Q: The starting design is an 88-residue minibinder against a TonB family protein from Brevundimonas sp. How does it sit?

Target: MMLVVAAVLGLVGVQEAAPTPLTPFRDVPWTRSPQVEYPAAALSRGVDRGVVTIDCAVEATGALSDCRTTEDQPAELGFGRMALSAMRQARVDTQRWTQSRVAVRLSFVSSEA

Starting binder: SWEDLITEEDKAIVFETLKPLMEQDGPSDYELVNAFKYPPDKSGNDVLNLSLFDSKTKSHILAVFDLKTKEILDAVKYKGKKLTVKVD

Predicted starting complex, target first:
């Protein structure tokens, strides 16, 4: 049995690191909180939960930009797209929040009432 | 305001298209109660997530409306469910 040792084939020093997800921050001081709805695609397919982790840059005005989803599960059911739209409309109190980015986790649940 | 996301012409299209679903269980009184814009998809089309509520039956419809094609891409009717989103 011949063992082939895979050398790093010129990928050494050229490999770009994947972006590291930011840990969601508790108690973000929203002046306008993200307003989020349950996606129709998920509900119509009987999916009763979803999770999105998203981080955004905080502008001097408190608006959010450069948003990136780092978790969107289950994928392609609209959870991530809902989160992006909600973050576009949110505002942060920049007198209380001095970090350059904000991170949140959105948990979507459908249950019997 | 979410009301500004949809024109009266497009709203009429939505109601006409959804009419069979709205009336599936008899007379209904649905109103549009929320709209939420998705970011454009890979094709560049804007879509709205629409929430409709019938106060008589306490039934809801969630629908996805393509603002360019004027089509309903997805719709679901539900009742007796609690839909929640927690922001941490």
């Amino acid at each position: 049995m011949m063992l082939v040792v895979a050398a790093v084939l010129g990928l050494v020093g050229v490999q770009e690191a994947a972006p590291t997800p930011l840990t969601p921050f508790r108690d973000v001081p929203w002046t306008r909180s993200p307003q989020v709805e349950y996606p129709a695609a998920a509900l119509s397919r009987g999916v009763d939960r979803g999770v999105v982790t998203i981080d955004c840059a905080v502008e001097a005005t408190g608006a959010l930009s450069d948003c990136r989803t780092t978790e969107d599960q289950p994928a392609e059911l609209g959870f991530g797209r809902m989160a992006l739209s909600a973050m576009r409309q949110a505002r942060v109190d920049t007198q209380r929040w001095t970090q350059s980015r904000v991170a949140v986790r959105l948990s979507f649940v459908s249950s019997e009432a | 305001s979410w009301e500004d996301l949809i024109t009266e012409e497009d709203k009429a299209i939505v109601f006409e298209t959804l009419k069979p679903l709205m009336e599936q269980d008899g007379p209904s009184d649905y109103e549009l109660v929320n709209a939420f814009k998705y970011p454009p998809d890979k094709s560049g089309n804007d879509v709205l997530n629409l929430s409709l509520f019938d106060s008589k039956t306490k039934s809801h419809i969630l629908a996805v409306f393509d603002l360019k094609t004027k089509e309903i891409l997805d719709a679901v009717k539900y009742k007796g469910k609690k839909l929640t989103v927690k922001v941490d």

A: Every structure and outcome here is computed, not measured. The binder's last strand, Lys82 to Asp88, pairs backbone to backbone with the target's Arg105 to Ser111. Its first strand lies against the target helix bearing Arg81 and Met82, while its middle strands cover target Ala40 to Arg45.

Q: What does L62A/G80D/D88Q do? Binder Leu62 rests on target Ala40 and Leu43, while Gly80 and Asp88 make backbone bonds to target Ala113 and Arg105.

A: It is predicted to be strongly advantageous and becomes the running best. Both backbone bonds persist. Ala62 touches only target Ala40, while binder Val64 reaches target Ala40 and Ala41, and binder Tyr38 reaches target Gly78. The smaller residue may let the helix settle closer, though this variant alone cannot assign credit.

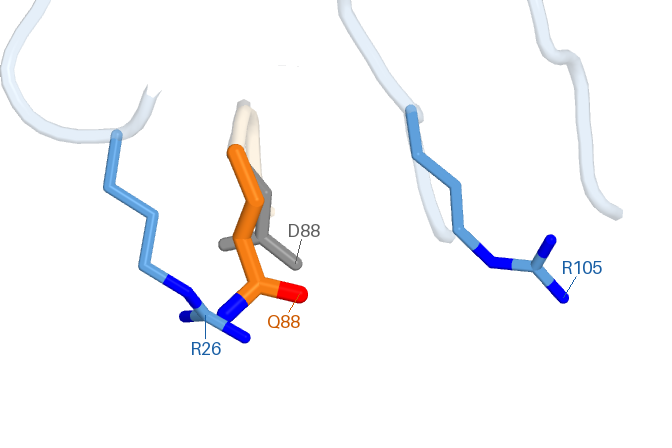
D88Q beside target Arg26 and Arg105, with the old side chain gray, the new one orange and target residues blue. Each close-up shows one of several predicted models, with close polar atoms joined by dashes; the description keeps to bonds found in a majority of the models.

Q: And N34D/D74E/K86R? Binder Asn34 hydrogen-bonds to target Glu37, Asp74 forms a salt bridge with target Arg45, and Lys86 pairs with target Ser107.

A: This is predicted to be severely damaging. Arg86 keeps the backbone pairing, Glu74 trades the salt bridge for a hydrogen bond to target Ser44, and Asp34 puts a negative charge beside target Glu37. Repulsion is a plausible cause, but no mutation is isolated.

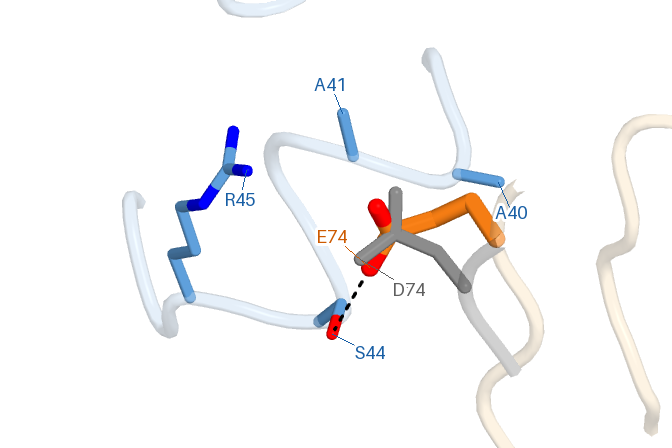
D74E with target Ala40, Ala41, Ser44 and Arg45.

Q: What about A62L alone, where the binder's alanine touches target Ala40?

A: Restoring leucine is predicted to be very damaging. It regains target Leu43, but binder Val64 and Tyr38 lose their recently gained contacts. Alanine therefore matters in its own right, probably because extra bulk props the surfaces apart.

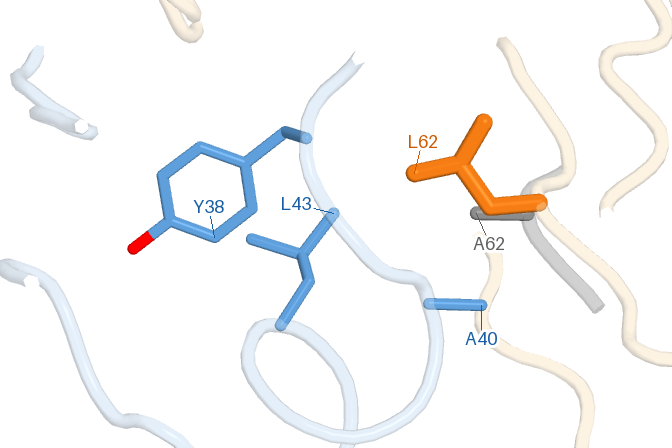
A62L with target Tyr38, Ala40 and Leu43.

Q: How does A62I fare against that same target Ala40?

A: It too is predicted to be highly damaging. Ile62 still touches Ala40, but binder Asn49 loses its hydrogen bond to that residue's backbone, and binder Tyr38 leaves target Gly78. A differently branched side chain apparently does not relieve the crowding.

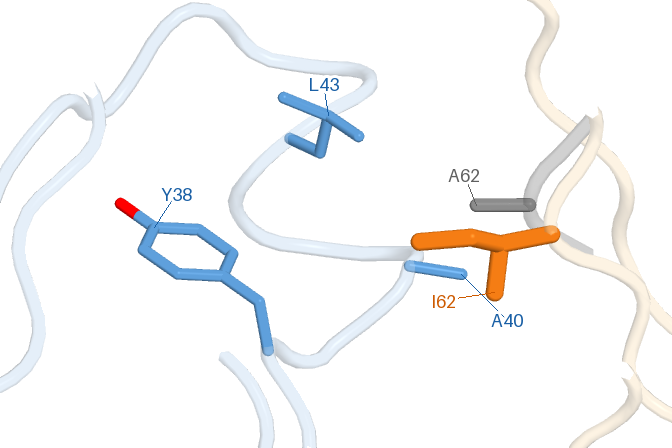
A62I with target Tyr38, Ala40 and Leu43.

Q: Binder Leu83 nestles among target Tyr38, Leu43 and Ser110. What happens with L83Y?

A: The mutation is predicted to be severely damaging. Tyr83 loses target Leu43, and the salt bridge from binder Lys81 to target Glu112 disappears. The rigid ring probably fits this hollow poorly and disturbs the neighbouring strand.

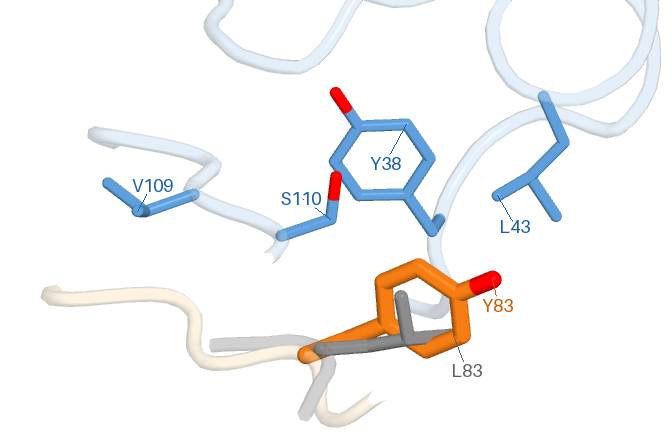
L83Y with target Tyr38, Leu43, Val109 and Ser110.

Q: What of F36L/V76Q/K82W? Binder Phe36 covers target Met82, Ser85 and Ala86, Val76 touches target Leu43 and Ser44, and Lys82 pairs with target Ser111.

A: Together they are predicted to be very damaging. Leu36 touches target Glu37 and Met82 but loses Ser85 and Ala86. Gln76 keeps its neighbours, and Trp82 adds target Ala113. Reduced helix coverage, or a polar group against Leu43, could be responsible.

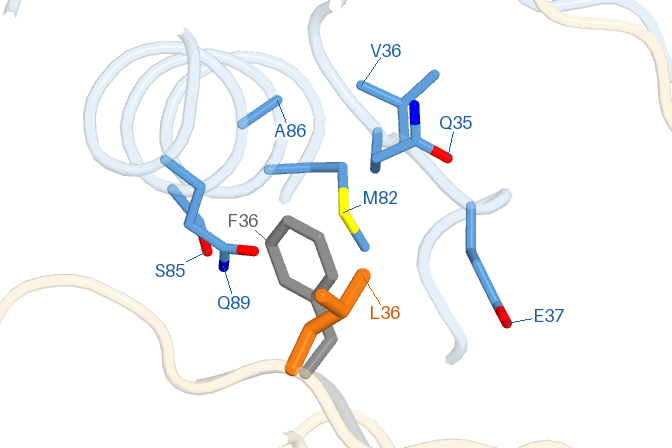
F36L with target residues including Glu37, Met82, Ser85 and Ala86.

Q: And A62V/V85L/Q88L? Binder Ala62 touches target Ala40, Val85 lies on target Val36, Leu106 and Phe108, and Gln88 pairs with target Arg105.

A: This variant is predicted to be heavily damaging. Leu85 keeps the same partners, while Leu88 shifts its backbone bond to target Phe25. Val62 reaches target Leu43, and binder Val64 loses the target's alanines. That echoes leucine at 62, although the other mutations may contribute.

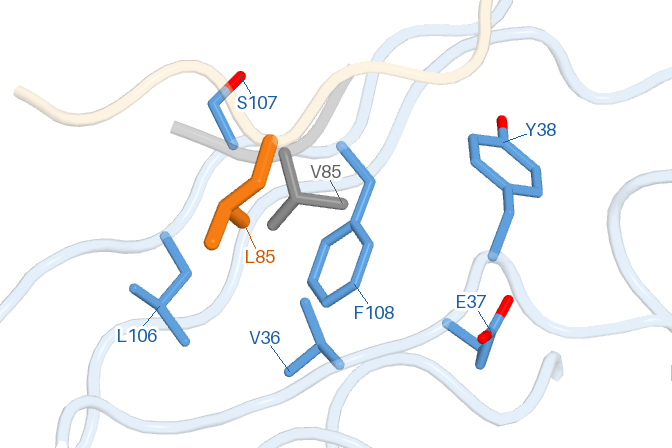
V85L with target residues including Val36, Leu106 and Phe108.

Q: What does N34F/P40W/V64F do? Binder Asn34 bonds to target Glu37, Pro40 grazes target Arg81, and Val64 meets target Ala40 and Ala41.

A: It is predicted to be severely damaging. The complex has no reliable modelled arrangement, so new contacts cannot be described. Three added aromatic side chains may simply be too bulky.

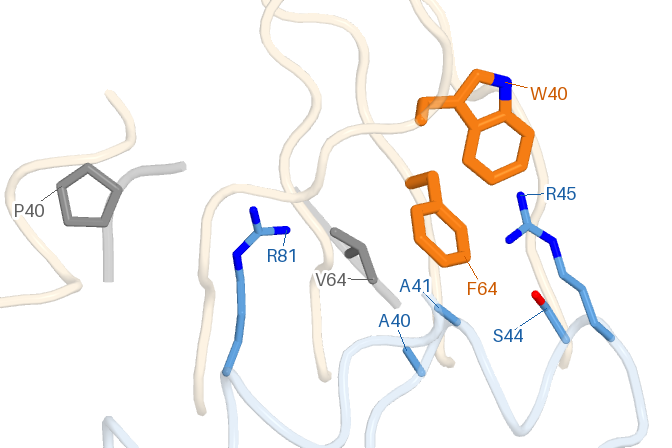
V64F and P40W with target Ala40, Ala41, Ser44, Arg45 and Arg81.

Q: How about P39A/A62L/Y78F? Binder Pro39 lies against target Arg81, Leu84 and Ser85, Ala62 against target Ala40, and Tyr78 against target Leu43.

A: The combination is predicted to be damaging. Ala39 adds a backbone bond to target Ser85, and Phe78 keeps Leu43. With Leu62, binder Val64 and Tyr38 again lose contacts, so that mutation could account for the setback.

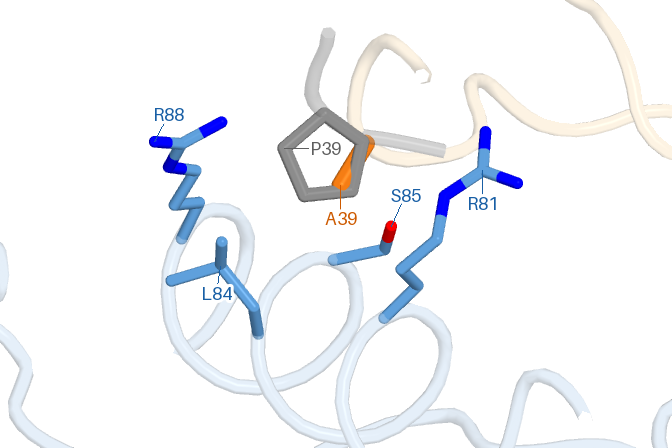
P39A with target Arg81, Leu84, Ser85 and Arg88.

Q: What about K37E/D74E/Q88D? Binder Lys37 and Gln88 make backbone bonds to target Ser85 and Arg105, while Asp74 touches target Ala41 and Ser44 and bridges to Arg45.

A: This is predicted to be advantageous and becomes the running best. Glu74 holds the salt bridge and also hydrogen-bonds to target Ser44. Binder Glu37 keeps its backbone bond, while Asp88 loses its own and only brushes target Arg26. Added negative charge may suit this arginine-rich surface. D74E also appeared in a damaging variant, so its individual effect is unresolved.

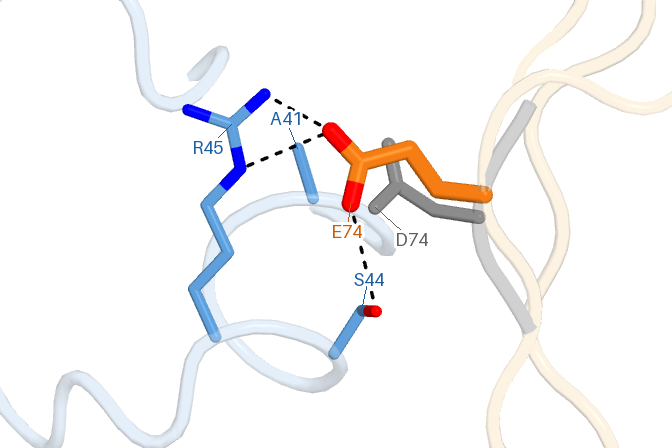
D74E with target Ala41, Ser44 and Arg45.

Q: Binder Lys82 pairs with target Ser111 through its backbone. What does K82L do?

A: It is predicted to be damaging. The pairing survives and leucine adds no contact of its own, while gains and losses elsewhere offer no clear explanation. Perhaps this position is exposed and better suited to a charged side chain.

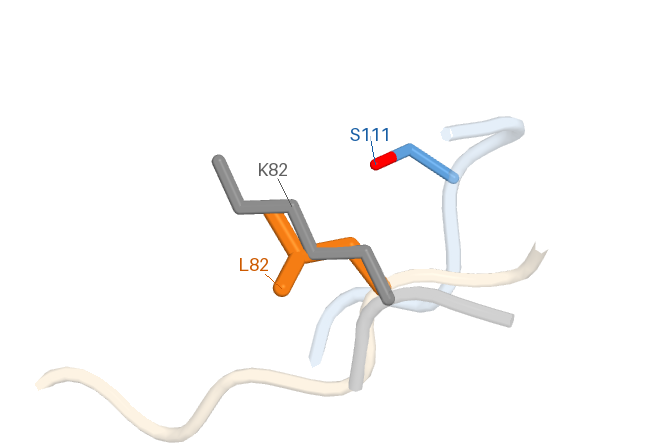
K82L with target Ser111.

Q: And P40S, where the binder's proline only skims target Arg81?

A: Serine is predicted to be advantageous and joins the running best. Its backbone hydrogen-bonds to target Arg81. Binder Asp41 gains target Glu76 and binder Phe36 gains target Ala86, though binder Glu37 loses its bond to target Ser85. A small residue without proline's ring may let this stretch adjust to the helix.

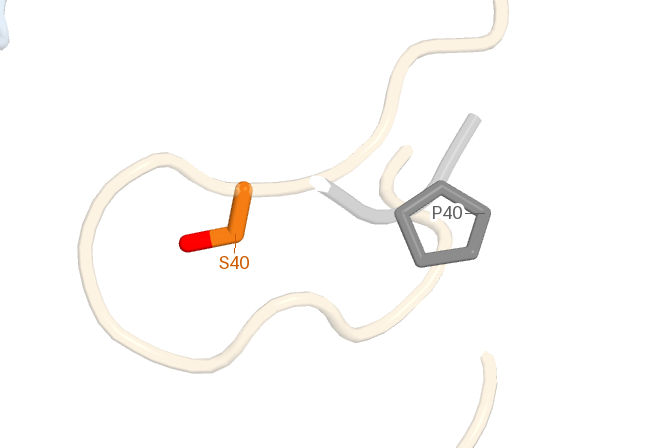
P40S, with the old binder laid onto the new pose and no target residue close enough to be drawn.

Q: What of E16K/F36Q/Y38F? Binder Glu16 has no lasting target contact, Phe36 covers target Val36, Met82, Ser85 and Ala86, and binder Tyr38 lies on target Arg81 and Met82.

A: The set is predicted to be damaging. Lys16 stays clear, and Phe38 adds target Gly78 and a backbone bond to Arg81. Gln36 hydrogen-bonds to target Ser85 and the backbone of target Gln35 and Glu37, but loses Ala86. Those bonds may not repay the loss of a buried ring, though the mutations are not separated.

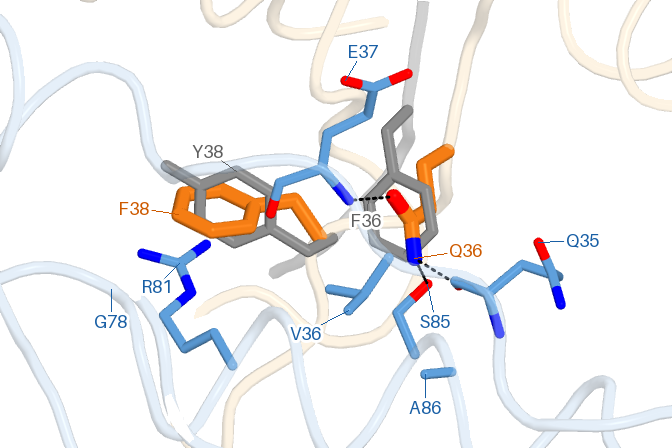
F36Q and Y38F with target residues including Gln35, Glu37, Gly78, Arg81 and Ser85.

Q: How does S40E/K82Q/D88F fare? In the running best, binder Ser40, Lys82 and Asp88 make backbone bonds to target Arg81, Ser111 and Arg105, respectively.

A: It is predicted to be damaging. Gln82 keeps its pairing, but Glu40 hardly reaches Arg81 despite their opposite charges, and Phe88 switches to target Phe25. Loosening either anchor could explain the result.

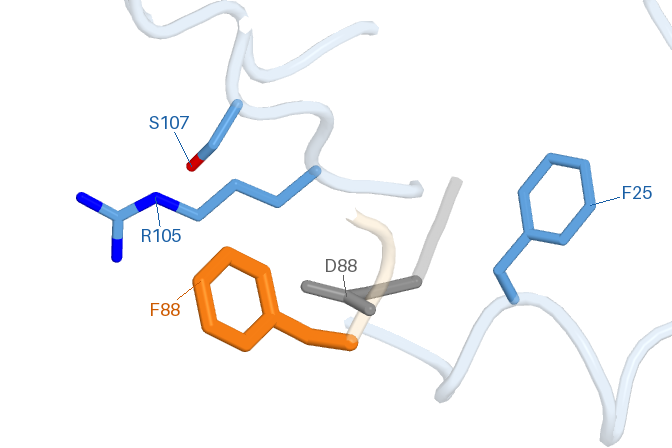
D88F with target Phe25, Arg105 and Ser107.

Q: And N49K/E74P/L83V? Binder Asn49 bonds to the target's Ala40 backbone and touches Met82, Glu74 engages target Ser44 and Arg45, and Leu83 sits among target Tyr38, Leu43 and Ser110.

A: These are predicted to be very damaging. Lys49 abandons its partners for a salt bridge with target Glu37, Pro74 makes no steady contact, and Val83 keeps its neighbours. Lost polar anchors probably matter, and proline may also distort the strand.

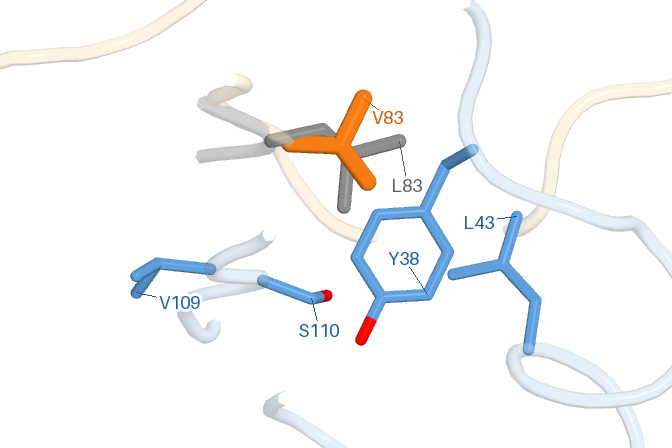
L83V with target Tyr38, Leu43, Val109 and Ser110.

Q: Binder Val64 now only grazes target Ala40 and Ala41. What does V64N do?

A: It is predicted to be severely damaging. Asn64 is just as peripheral, so direct contacts do not explain the effect, though binder Ser40 loses its bond to target Arg81. Valine suits strands better than asparagine and may help hold the binder's sheet in shape.

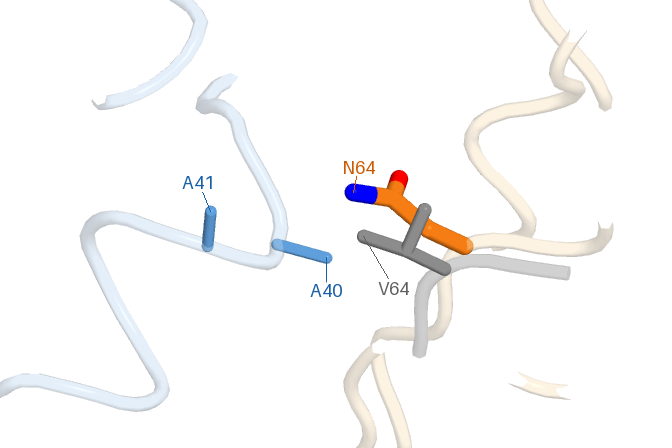
V64N with target Ala40 and Ala41.

Q: Which design comes out best overall?

A: The variant that adds P40S, which is predicted to be strongly advantageous relative to the start. It carries K37E/P40S/L62A/D74E/G80D, with position 88 back to aspartate, and its interface is modelled with confidence.

Final binder: SWEDLITEEDKAIVFETLKPLMEQDGPSDYELVNAFEYPSDKSGNDVLNLSLFDSKTKSHIAAVFDLKTKEILEAVKYKDKKLTVKVD

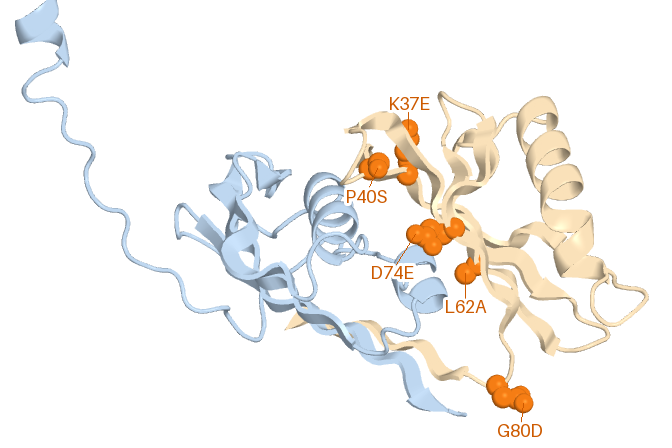
The whole final complex, with the target pale blue, the binder pale orange and side chains that differ from the start as orange spheres.

Q: What does this target want from a binder?

A: The predictions favor a strand paired along target Arg105 to Ser111, with binder Leu83, Val85 and Val87 supplying aliphatic packing and lysine kept at 82. They favor a small alanine at binder 62 facing target Ala40, valine at 64, and serine over proline at 40 near target Arg81.

With less certainty, because these positions change only in combinations, they favor an aromatic at binder 36 over target Met82, an acid at 74 for target Ser44 and Arg45, and neutral hydrogen-bonding asparagines at 34 and 49. They disfavor bulk at binder 62, tyrosine at 83, leucine at 82, asparagine at 64, and probably a negative charge beside target Glu37.